The target is a putative lactoylglutathione lyase from Bifidobacterium, and the sequence shown may be a single domain of it: MIDHLTLHVRDVARSVAFYSAALEPLCYMVKAHHEPTLGLGARDGTAHADFYLSPAPGGACPPPTHIAFRARDRAQVRAFHRAALAAGGTDNGAPGPRPYHPGYYAAFVLDPDGNNIEAVTDWSHPVDPRGASDPGNPVPAMDRAAATAGATTES

The starting binder is a 68-residue minibinder: QRRFSYVDAVRNFDDRALMRMPDQSLLYLFQAVEEKRGSGRYSDEEVDRAARRLLRAMERRRERRRRQ

The predicted pose of the binder on its target:
Amino acid sequence: MIDHLTLHVRDVARSVAFYSAALEPLCYMVKAHHEPTLGLGARDGTAHADFYLSPAPGGACPPPTHIAFRARDRAQVRAFHRAALAAGGTDNGAPGPRPYHPGYYAAFVLDPDGNNIEAVTDWSHPVDPRGASDPGNPVPAMDRAAATAGATTES
Amino acid sequence: QRRFSYVDAVRNFDDRALMRMPDQSLLYLFQAVEEKRGSGRYSDEEVDRAARRLLRAMERRRERRRRQ
């Protein structure tokens, strides 16, 4: 389990505005601050933040990366895509099934710095009433429809 | 180049960005702005202006919900 991730961004204020809006459908909110860094996390009654925004060292934007956030269901994936576009993101893959493995449903938006941000749900993302994170199960080979390399690639 | 600060962040958001932020994030940022009061980096007026902007955004969001 990853405890937290820090994304280095060109402009923390711009990225806070983007991610606060884009991740709200996934039940994220601002939960931590240690200037110059700000943290977001799930609205779960805890102080834990797992997604941090920090200024890029020397002001130079690092190469774009890919981050996927867990969605509870397909409706959250669609709501993420709408919210991220409304927040000024760039469309990078409309909500829909992907051939990566059975049940995979995802949307992709580029953030203000060109990072590829995904919201995803599949069979491996159960709703856990105790709040446990997905254990990061590898691509399953069980009774799912065949998965093939997707038409939508990471940027 | 100035270091990131929540007072600066609130001043630099456009109104549409604030309206898109969830209420709990706006409340958190309000608290972060208030922590700068008396820091020596910002006058009380600058802190007040940023804090009031966040409160107005929360109120506008509440009004939008009522119009349903």

The structures and the verdicts on binding below are all computed; none has been measured in an experiment.

The site on the target combines a helix, a strand and some loop. The helix offers a mostly small, nonpolar face (V12, A13, V16, A17), with S20 and E24 further along. Beside it runs the strand from Y28 to H33, which exposes backbone as well as side chains. L38, P36 and the acidic E35 lie near one end, and A86 and A87, on another helix, form a separate small patch.

The starting binder meets this surface with F4 and F13 from loops, Y6 from its first helix, R20 from its second, and S25, Y28, E35 and K36 from its third. Several numbers occur in both chains, so each residue's owner is stated wherever it could be confused.

### Mutant 1: S25F

Binder S25 sits on helix 3, facing the target strand. It packs against target V30, and its side chain hydrogen-bonds to the V30 backbone. S25F replaces this small polar residue with a large aromatic one.

If S25F is made, binding to the target is likely to be poorer, so S25 stays in the baseline. The model does not place the mutant reliably, so no new contacts can be read. Phenylalanine cannot make the side-chain hydrogen bond that serine makes, which is a likely part of the loss.

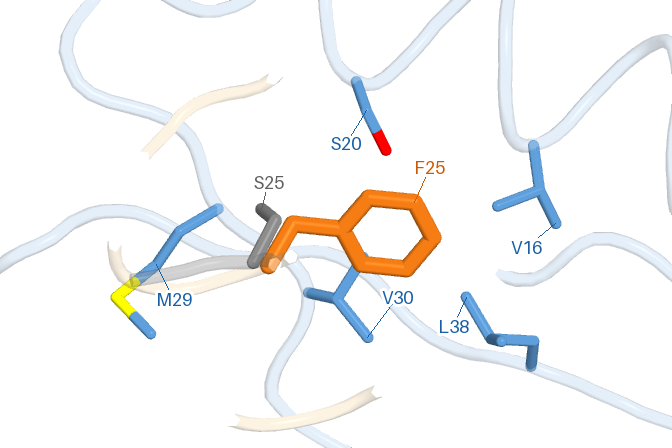
Close-up of S25F laid onto the earlier design's pose, with the old side chain in gray, the new one in orange and target residues V16, S20, M29, V30 and L38 in blue. Each close-up shows one of several predicted models, with close polar atoms joined by dashes; the text goes by what most predictions agree on, which may be fewer bonds.

### Mutant 2: F13W

F13 lies in a binder loop over the target's first helix, packing on A13, V16 and A17. F13W keeps an aromatic ring there but makes it larger and adds an NH group.

The F13W variant's predicted affinity for the target increases, and W13 joins the baseline. W13 still packs on the same three residues and gains a side-chain hydrogen bond to the backbone of target A13. That added bond, made without giving up the nonpolar packing, probably explains the gain.

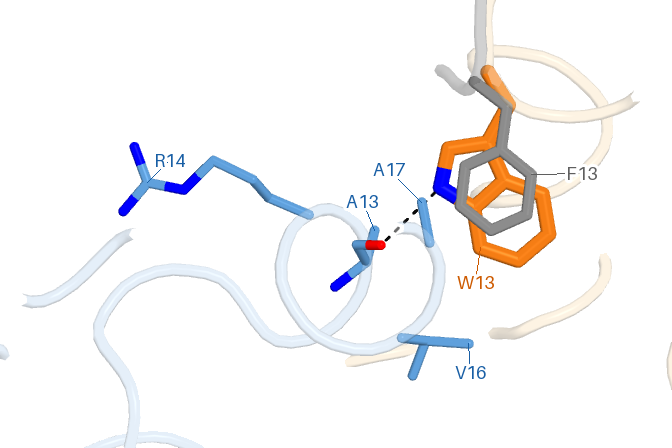
Close-up of F13W, with target residues A13, R14, V16 and A17.

### Mutant 3: Y28L

Y28, on binder helix 3, lies along the target strand. It packs on V30, K31, A32 and H33, and its side chain hydrogen-bonds to the backbone of K31 and H33 and to the H33 side chain. Y28L leaves a nonpolar residue without the ring or the hydroxyl.

Against the baseline, the Y28L variant is predicted to lose on affinity, by a wide margin. Y28 is kept. The mutant has no dependable modelled pose. Leucine can pack but cannot replace the tyrosine's hydrogen bonds, and that is the likeliest cost.

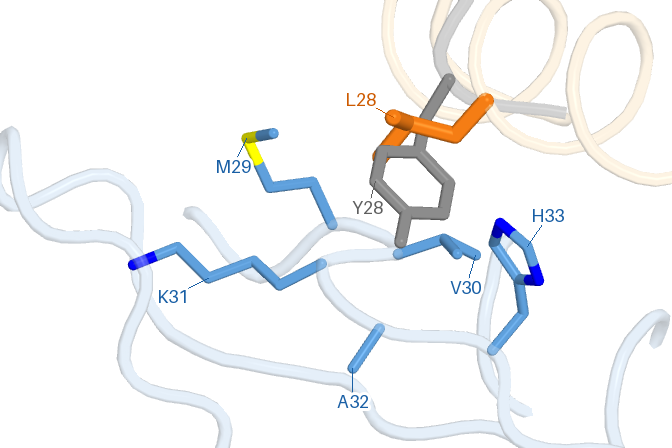
Close-up of Y28L, with target residues M29, V30, K31, A32 and H33.

### Mutant 4: R2K/R20F

Two mutations arrive together. R2, in the binder's N-terminal loop, only grazes target R10 and D11, and R2K preserves its positive charge. R20, on helix 2, packs on target A86 and A87 and hydrogen-bonds through its side chain to the A86 backbone; R20F removes both charge and hydrogen bonding.

If R2K/R20F is made, binding is predicted to be poorer, and neither mutation is carried forward. The interface is not confidently modelled, and the pair does not show which change is responsible. R20F gives up the more substantial contact, so it is the more plausible culprit, but that is only an inference.

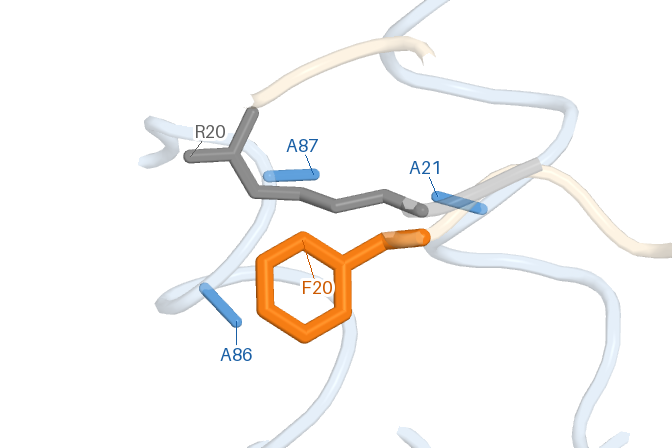
Close-up of R20F, with target residues A21, A86 and A87.

### Mutant 5: S5G

S5 sits in the loop just before binder helix 1 and hydrogen-bonds to target E35. S5G removes the side chain.

The S5G variant's predicted affinity is about maintained, and the baseline remains unchanged. G5 keeps only a marginal contact with target E35. Elsewhere, binder K36 now packs on that same glutamate, while F4 loses its packing on L38. The S5 hydrogen bond seems to contribute little overall, perhaps because K36 already engages target E35.

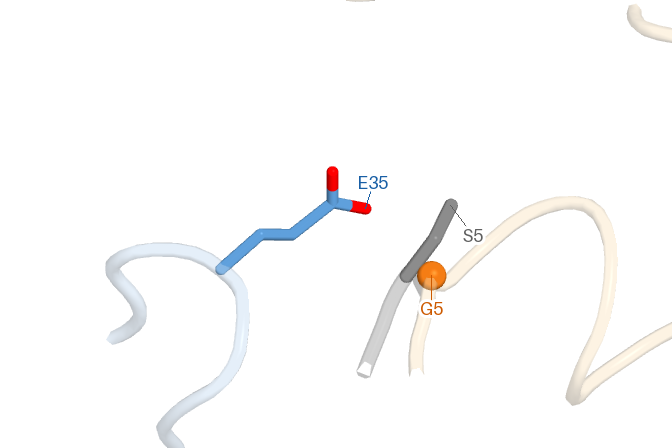
Close-up of S5G, with target residue E35.

### Mutant 6: E35L

Binder E35, on helix 3, hydrogen-bonds to target H33, the histidine that Y28 also contacts. E35L exchanges an acidic side chain for a nonpolar one.

Against the baseline, the E35L variant is predicted to lose on affinity, so the binder keeps E35. L35 makes no lasting contact with the target, and Y28 loses its hydrogen bond to the H33 side chain as well. The likely reason is that leucine cannot supply the polar interaction this histidine had.

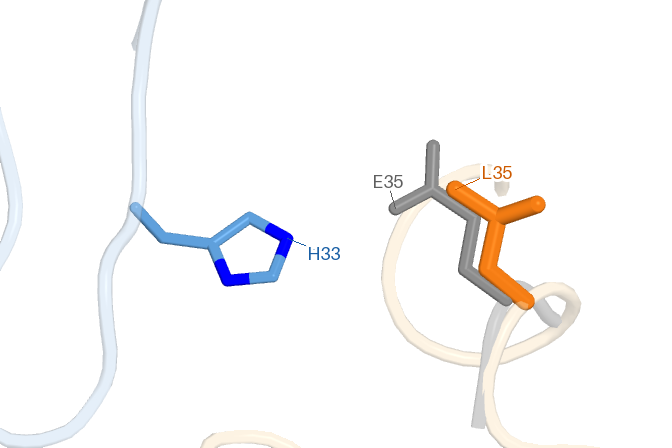
Close-up of E35L, with target residue H33.

### Mutant 7: F30Y

F30 is on binder helix 3 but has no stable contact with the target. F30Y keeps the ring and adds a hydroxyl.

If F30Y is made, binding is likely to be better, according to the prediction, and Y30 enters the baseline. Yet Y30 does not touch the target steadily either, and R20 loses its hydrogen bond to the A86 backbone. The interface contacts therefore do not explain the gain. An effect within the binder itself is possible, but nothing here demonstrates one.

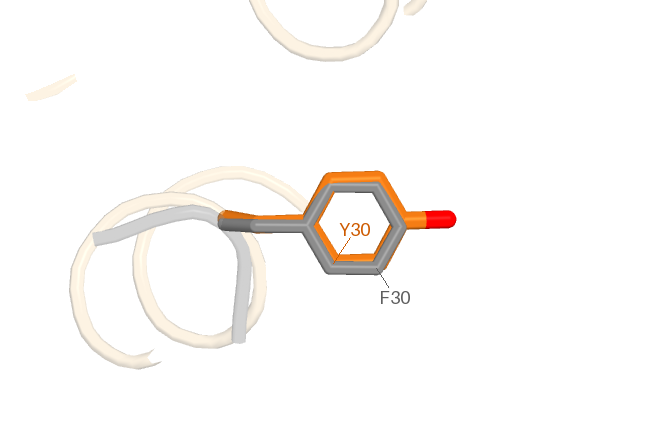
Close-up of F30Y, where no target residue is close enough to be drawn.

### Mutant 8: F4S/R41W

F4 reaches from the N-terminal loop into a nonpolar part of the target, packing on V12, A13, P36 and L38. R41, in another loop, forms a salt bridge with target E35. F4S puts a small polar residue at the first position, and R41W puts an uncharged aromatic at the second.

The F4S/R41W variant's predicted affinity decreases sharply, and the baseline keeps F4 and R41. No reliable pose emerges. Losing nonpolar bulk at position 4 and charge pairing at position 41 could both hurt, and this mutant cannot divide the blame.

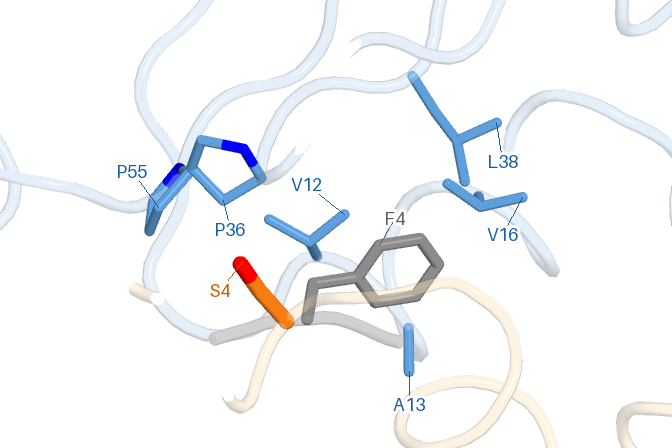
Close-up of F4S, with target residues V12, A13, V16, P36, L38 and P55.

### Mutant 9: F4N

F4N changes position 4 alone. The phenylalanine still packs on target V12, A13, P36 and L38, and asparagine would be smaller and polar.

Against the baseline, the F4N variant is predicted to lose heavily on affinity, so F4 stays. The model again offers no trustworthy placement. A polar amide is a poor substitute for an aromatic ring among these largely nonpolar residues, which probably accounts for the loss.

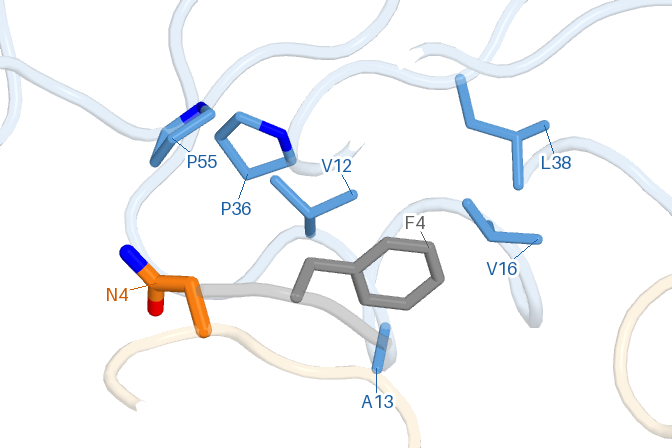
Close-up of F4N, with target residues V12, A13, V16, P36, L38 and P55.

### Mutant 10: W13D

W13, carried in the baseline, packs on target A13, V16 and A17 and hydrogen-bonds to the A13 backbone. W13D swaps it for a short, negatively charged side chain.

If W13D is made, binding is predicted to be far poorer, and W13 is retained. The mutant's interface cannot be modelled with confidence. Aspartate lacks the tryptophan's nonpolar surface and brings a charge to a patch of alanines and valine, a likely mismatch.

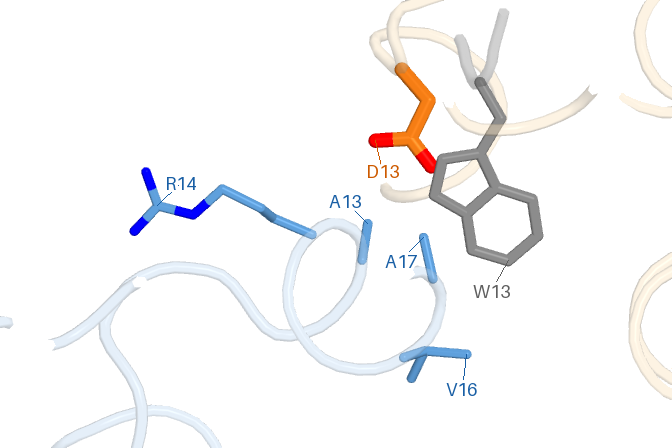
Close-up of W13D, with target residues A13, R14, V16 and A17.

### Mutant 11: F4Y

F4Y is a much milder change at position 4. It preserves the ring that packs on V12, A13, P36 and L38 of the target and adds only a hydroxyl.

The F4Y variant's predicted affinity nevertheless falls a long way, and the baseline keeps phenylalanine. There is no confident pose to show where the new group would go. The added polarity may be poorly tolerated in these nonpolar surroundings; an aromatic ring alone is evidently not enough for the model.

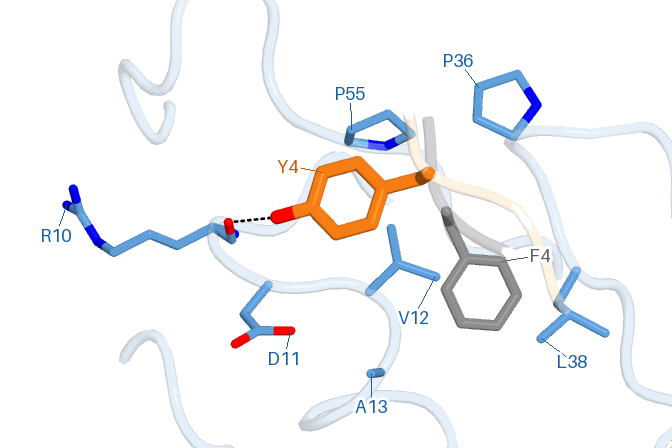
Close-up of F4Y, with target residues R10, D11, V12, A13, P36, L38 and P55.

### Mutant 12: R20Y

In the current baseline, R20 packs on target A86 and A87 without a hydrogen bond to the A86 backbone. R20Y replaces the long, charged side chain with an aromatic one that can still hydrogen-bond.

Against the baseline, the R20Y variant is predicted to lose by a large margin, so R20 remains. Its contacts cannot be assigned reliably. Tyrosine lacks arginine's positive charge and flexible length, either of which may matter here, but the contacts do not settle which.

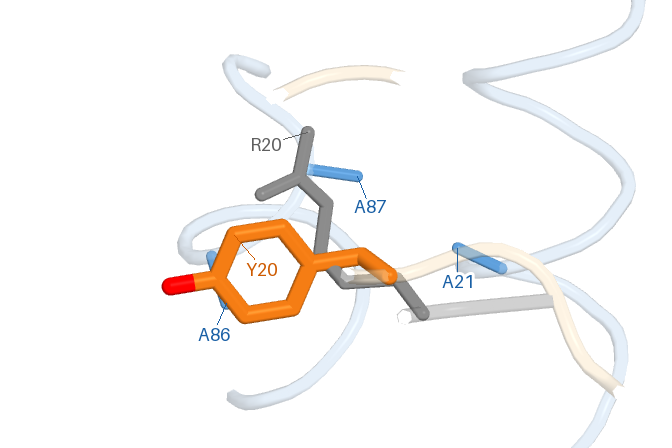
Close-up of R20Y, with target residues A21, A86 and A87.

### Mutant 13: S25N/R64A

S25 still packs on target V30 and hydrogen-bonds to its backbone. R64, on binder helix 4, has no steady target contact. S25N lengthens the polar side chain on helix 3, while R64A removes a charged one away from the interface.

If S25N/R64A is made, binding is likely to be better by the model's account, and both mutations enter the baseline. N25 keeps the V30 packing and backbone hydrogen bond, then adds packing on M29 and a hydrogen bond to S20. R20 also regains its bond to the A86 backbone, while A64 touches nothing on the target. The extra reach of N25 is a plausible source of the gain, but the two mutations were not separated.

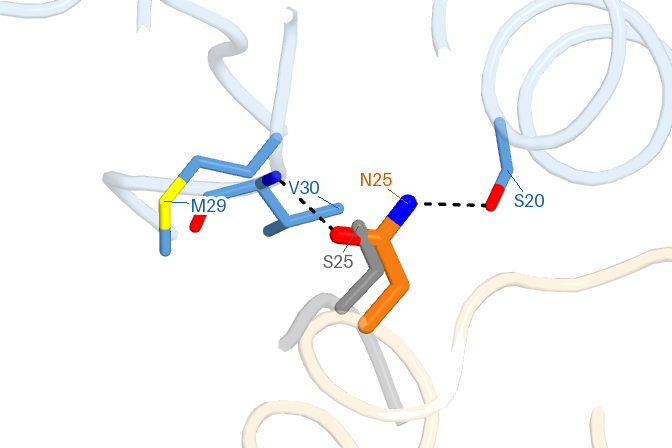
Close-up of S25N, with target residues S20, M29 and V30.

### Mutant 14: R20Y

R20Y is tried again in the new baseline, where R20 packs on target A86 and A87 and once more hydrogen-bonds to the A86 backbone.

The R20Y variant's predicted affinity drops far below the baseline, and R20 stays. As before, no dependable pose is found. Tyrosine fares badly whether or not arginine is making that hydrogen bond, so losing the bond cannot be the whole explanation; charge or side-chain shape may contribute.

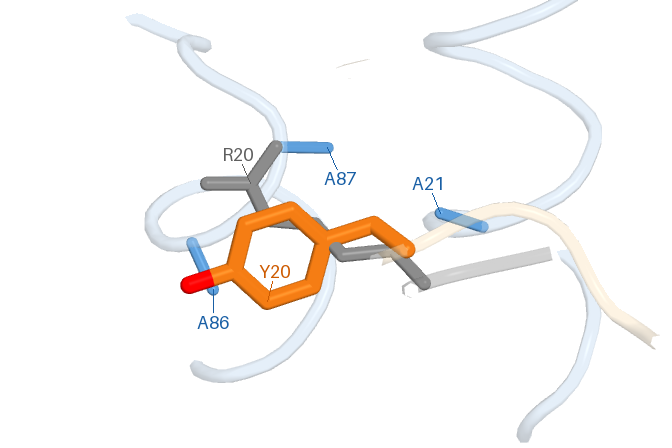
Close-up of R20Y in the later baseline, with target residues A21, A86 and A87.

### Mutant 15: N25I

N25 now packs on target M29 and V30 and hydrogen-bonds to S20 and the V30 backbone. N25I substitutes a branched, wholly nonpolar side chain.

Against the baseline, the N25I variant is predicted to lose on affinity, again by a wide margin. N25 is kept. The modelled interface is not reliable enough to interpret. Isoleucine could offer nonpolar packing but no side-chain hydrogen bonds, and their loss probably weighs heavily.

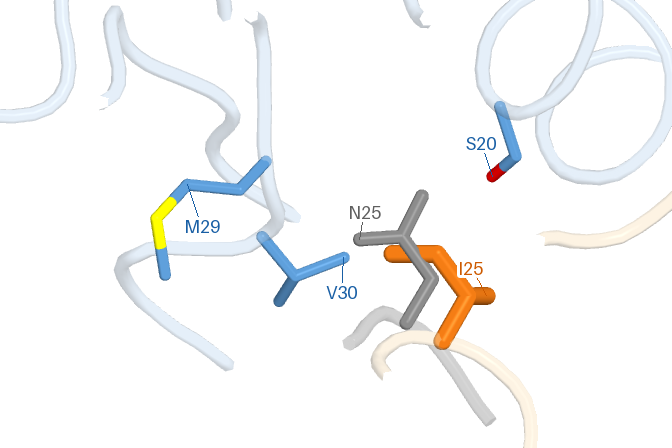
Close-up of N25I, with target residues S20, M29 and V30.

### Mutant 16: Y6I

Y6, on binder helix 1, packs on target H33 and E35. Its backbone hydrogen-bonds to E35, and its side chain hydrogen-bonds to the T37 backbone. Y6I removes the ring and hydroxyl, leaving a smaller nonpolar side chain.

If Y6I is made, binding is predicted to be far better, and I6 joins the baseline. I6 preserves the packing on H33 and E35 and the backbone bond to E35, but the T37 bond disappears. The contact list shows a loss and no gain, so it does not explain the size of the improvement. Perhaps the smaller nonpolar residue simply fits better here.

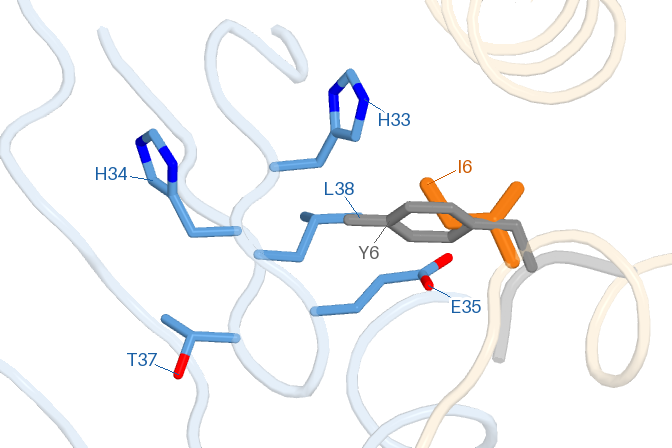
Close-up of Y6I, with target residues H33, H34, E35, T37 and L38.

### Mutant 17: Q1N

Q1, at the binder's N-terminus, has only faint contact with target R10 and G59. Q1N shortens the side chain while keeping its amide.

The Q1N variant's predicted affinity is about maintained, and Q1 stays in the baseline. N1 has no lasting target contact. Since Q1 had little to lose, the near-tie is unsurprising.

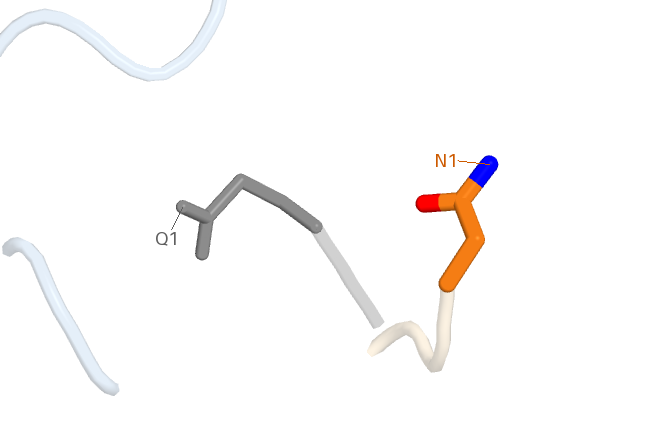
Close-up of Q1N, with the old binder laid onto the new pose and no target residue close enough to be drawn.

### Mutant 18: L27A

L27 lies on binder helix 3 but does not contact the target steadily. L27A trims it to a much smaller nonpolar side chain.

Against the baseline, the L27A variant is predicted to tie on affinity, and the baseline is unchanged. A27 does not engage the target either, which fits the lack of a clear effect.

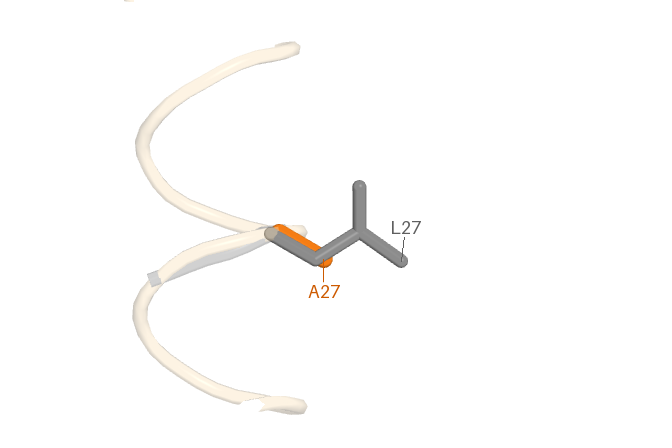
Close-up of L27A, where no target residue is close enough to be drawn.

### The final design and what the target wants

The best design is the Y6I mutant, which carries Y6I, F13W, S25N, F30Y and R64A together. It is predicted to bind far better than the starting binder, with a confidently modelled interface: QRRFSIVDAVRNWDDRALMRMPDQNLLYLYQAVEEKRGSGRYSDEEVDRAARRLLRAMERRREARRRQ

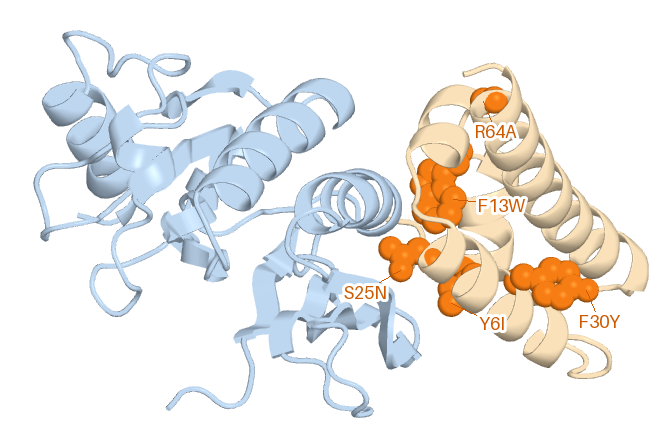
The whole final complex, with the target in pale blue, the binder in pale orange and the side chains that differ from the start as orange spheres.

The predictions favor a binder that matches the target's nonpolar helix with aromatic residues and its strand with polar ones. At binder position 4, facing V12, A13, P36 and L38, they favor phenylalanine: asparagine and even tyrosine fare far worse alone, as does serine alongside R41W. At position 13, over A13, V16 and A17, a large aromatic suits the surface. Tryptophan is preferred to phenylalanine, and aspartate is to be avoided.

Along the strand, position 25 needs a side chain that can hydrogen-bond. Asparagine reaches both S20 and the V30 backbone, though its advantage over serine was seen only together with R64A; phenylalanine and isoleucine both do worse. Y28 should keep its ring and hydroxyl, since leucine is a poor replacement. Nearby, binder E35 should stay polar to engage target H33, where leucine is disfavored.

At position 20, beside A86 and A87, arginine is the safe choice. Tyrosine fails in two baselines, and phenylalanine does worse in a mutant that also carries R2K. At position 6, isoleucine is strongly preferred to tyrosine despite losing a hydrogen bond, a reminder that counting contacts does not always predict the ranking.

Away from these positions, the lessons are more modest. Q1N, S5G and L27A change little, so those sites seem tolerant of the substitutions tried. F30Y helps without touching the target, so residues outside the interface deserve attention too, even when the contacts cannot say why.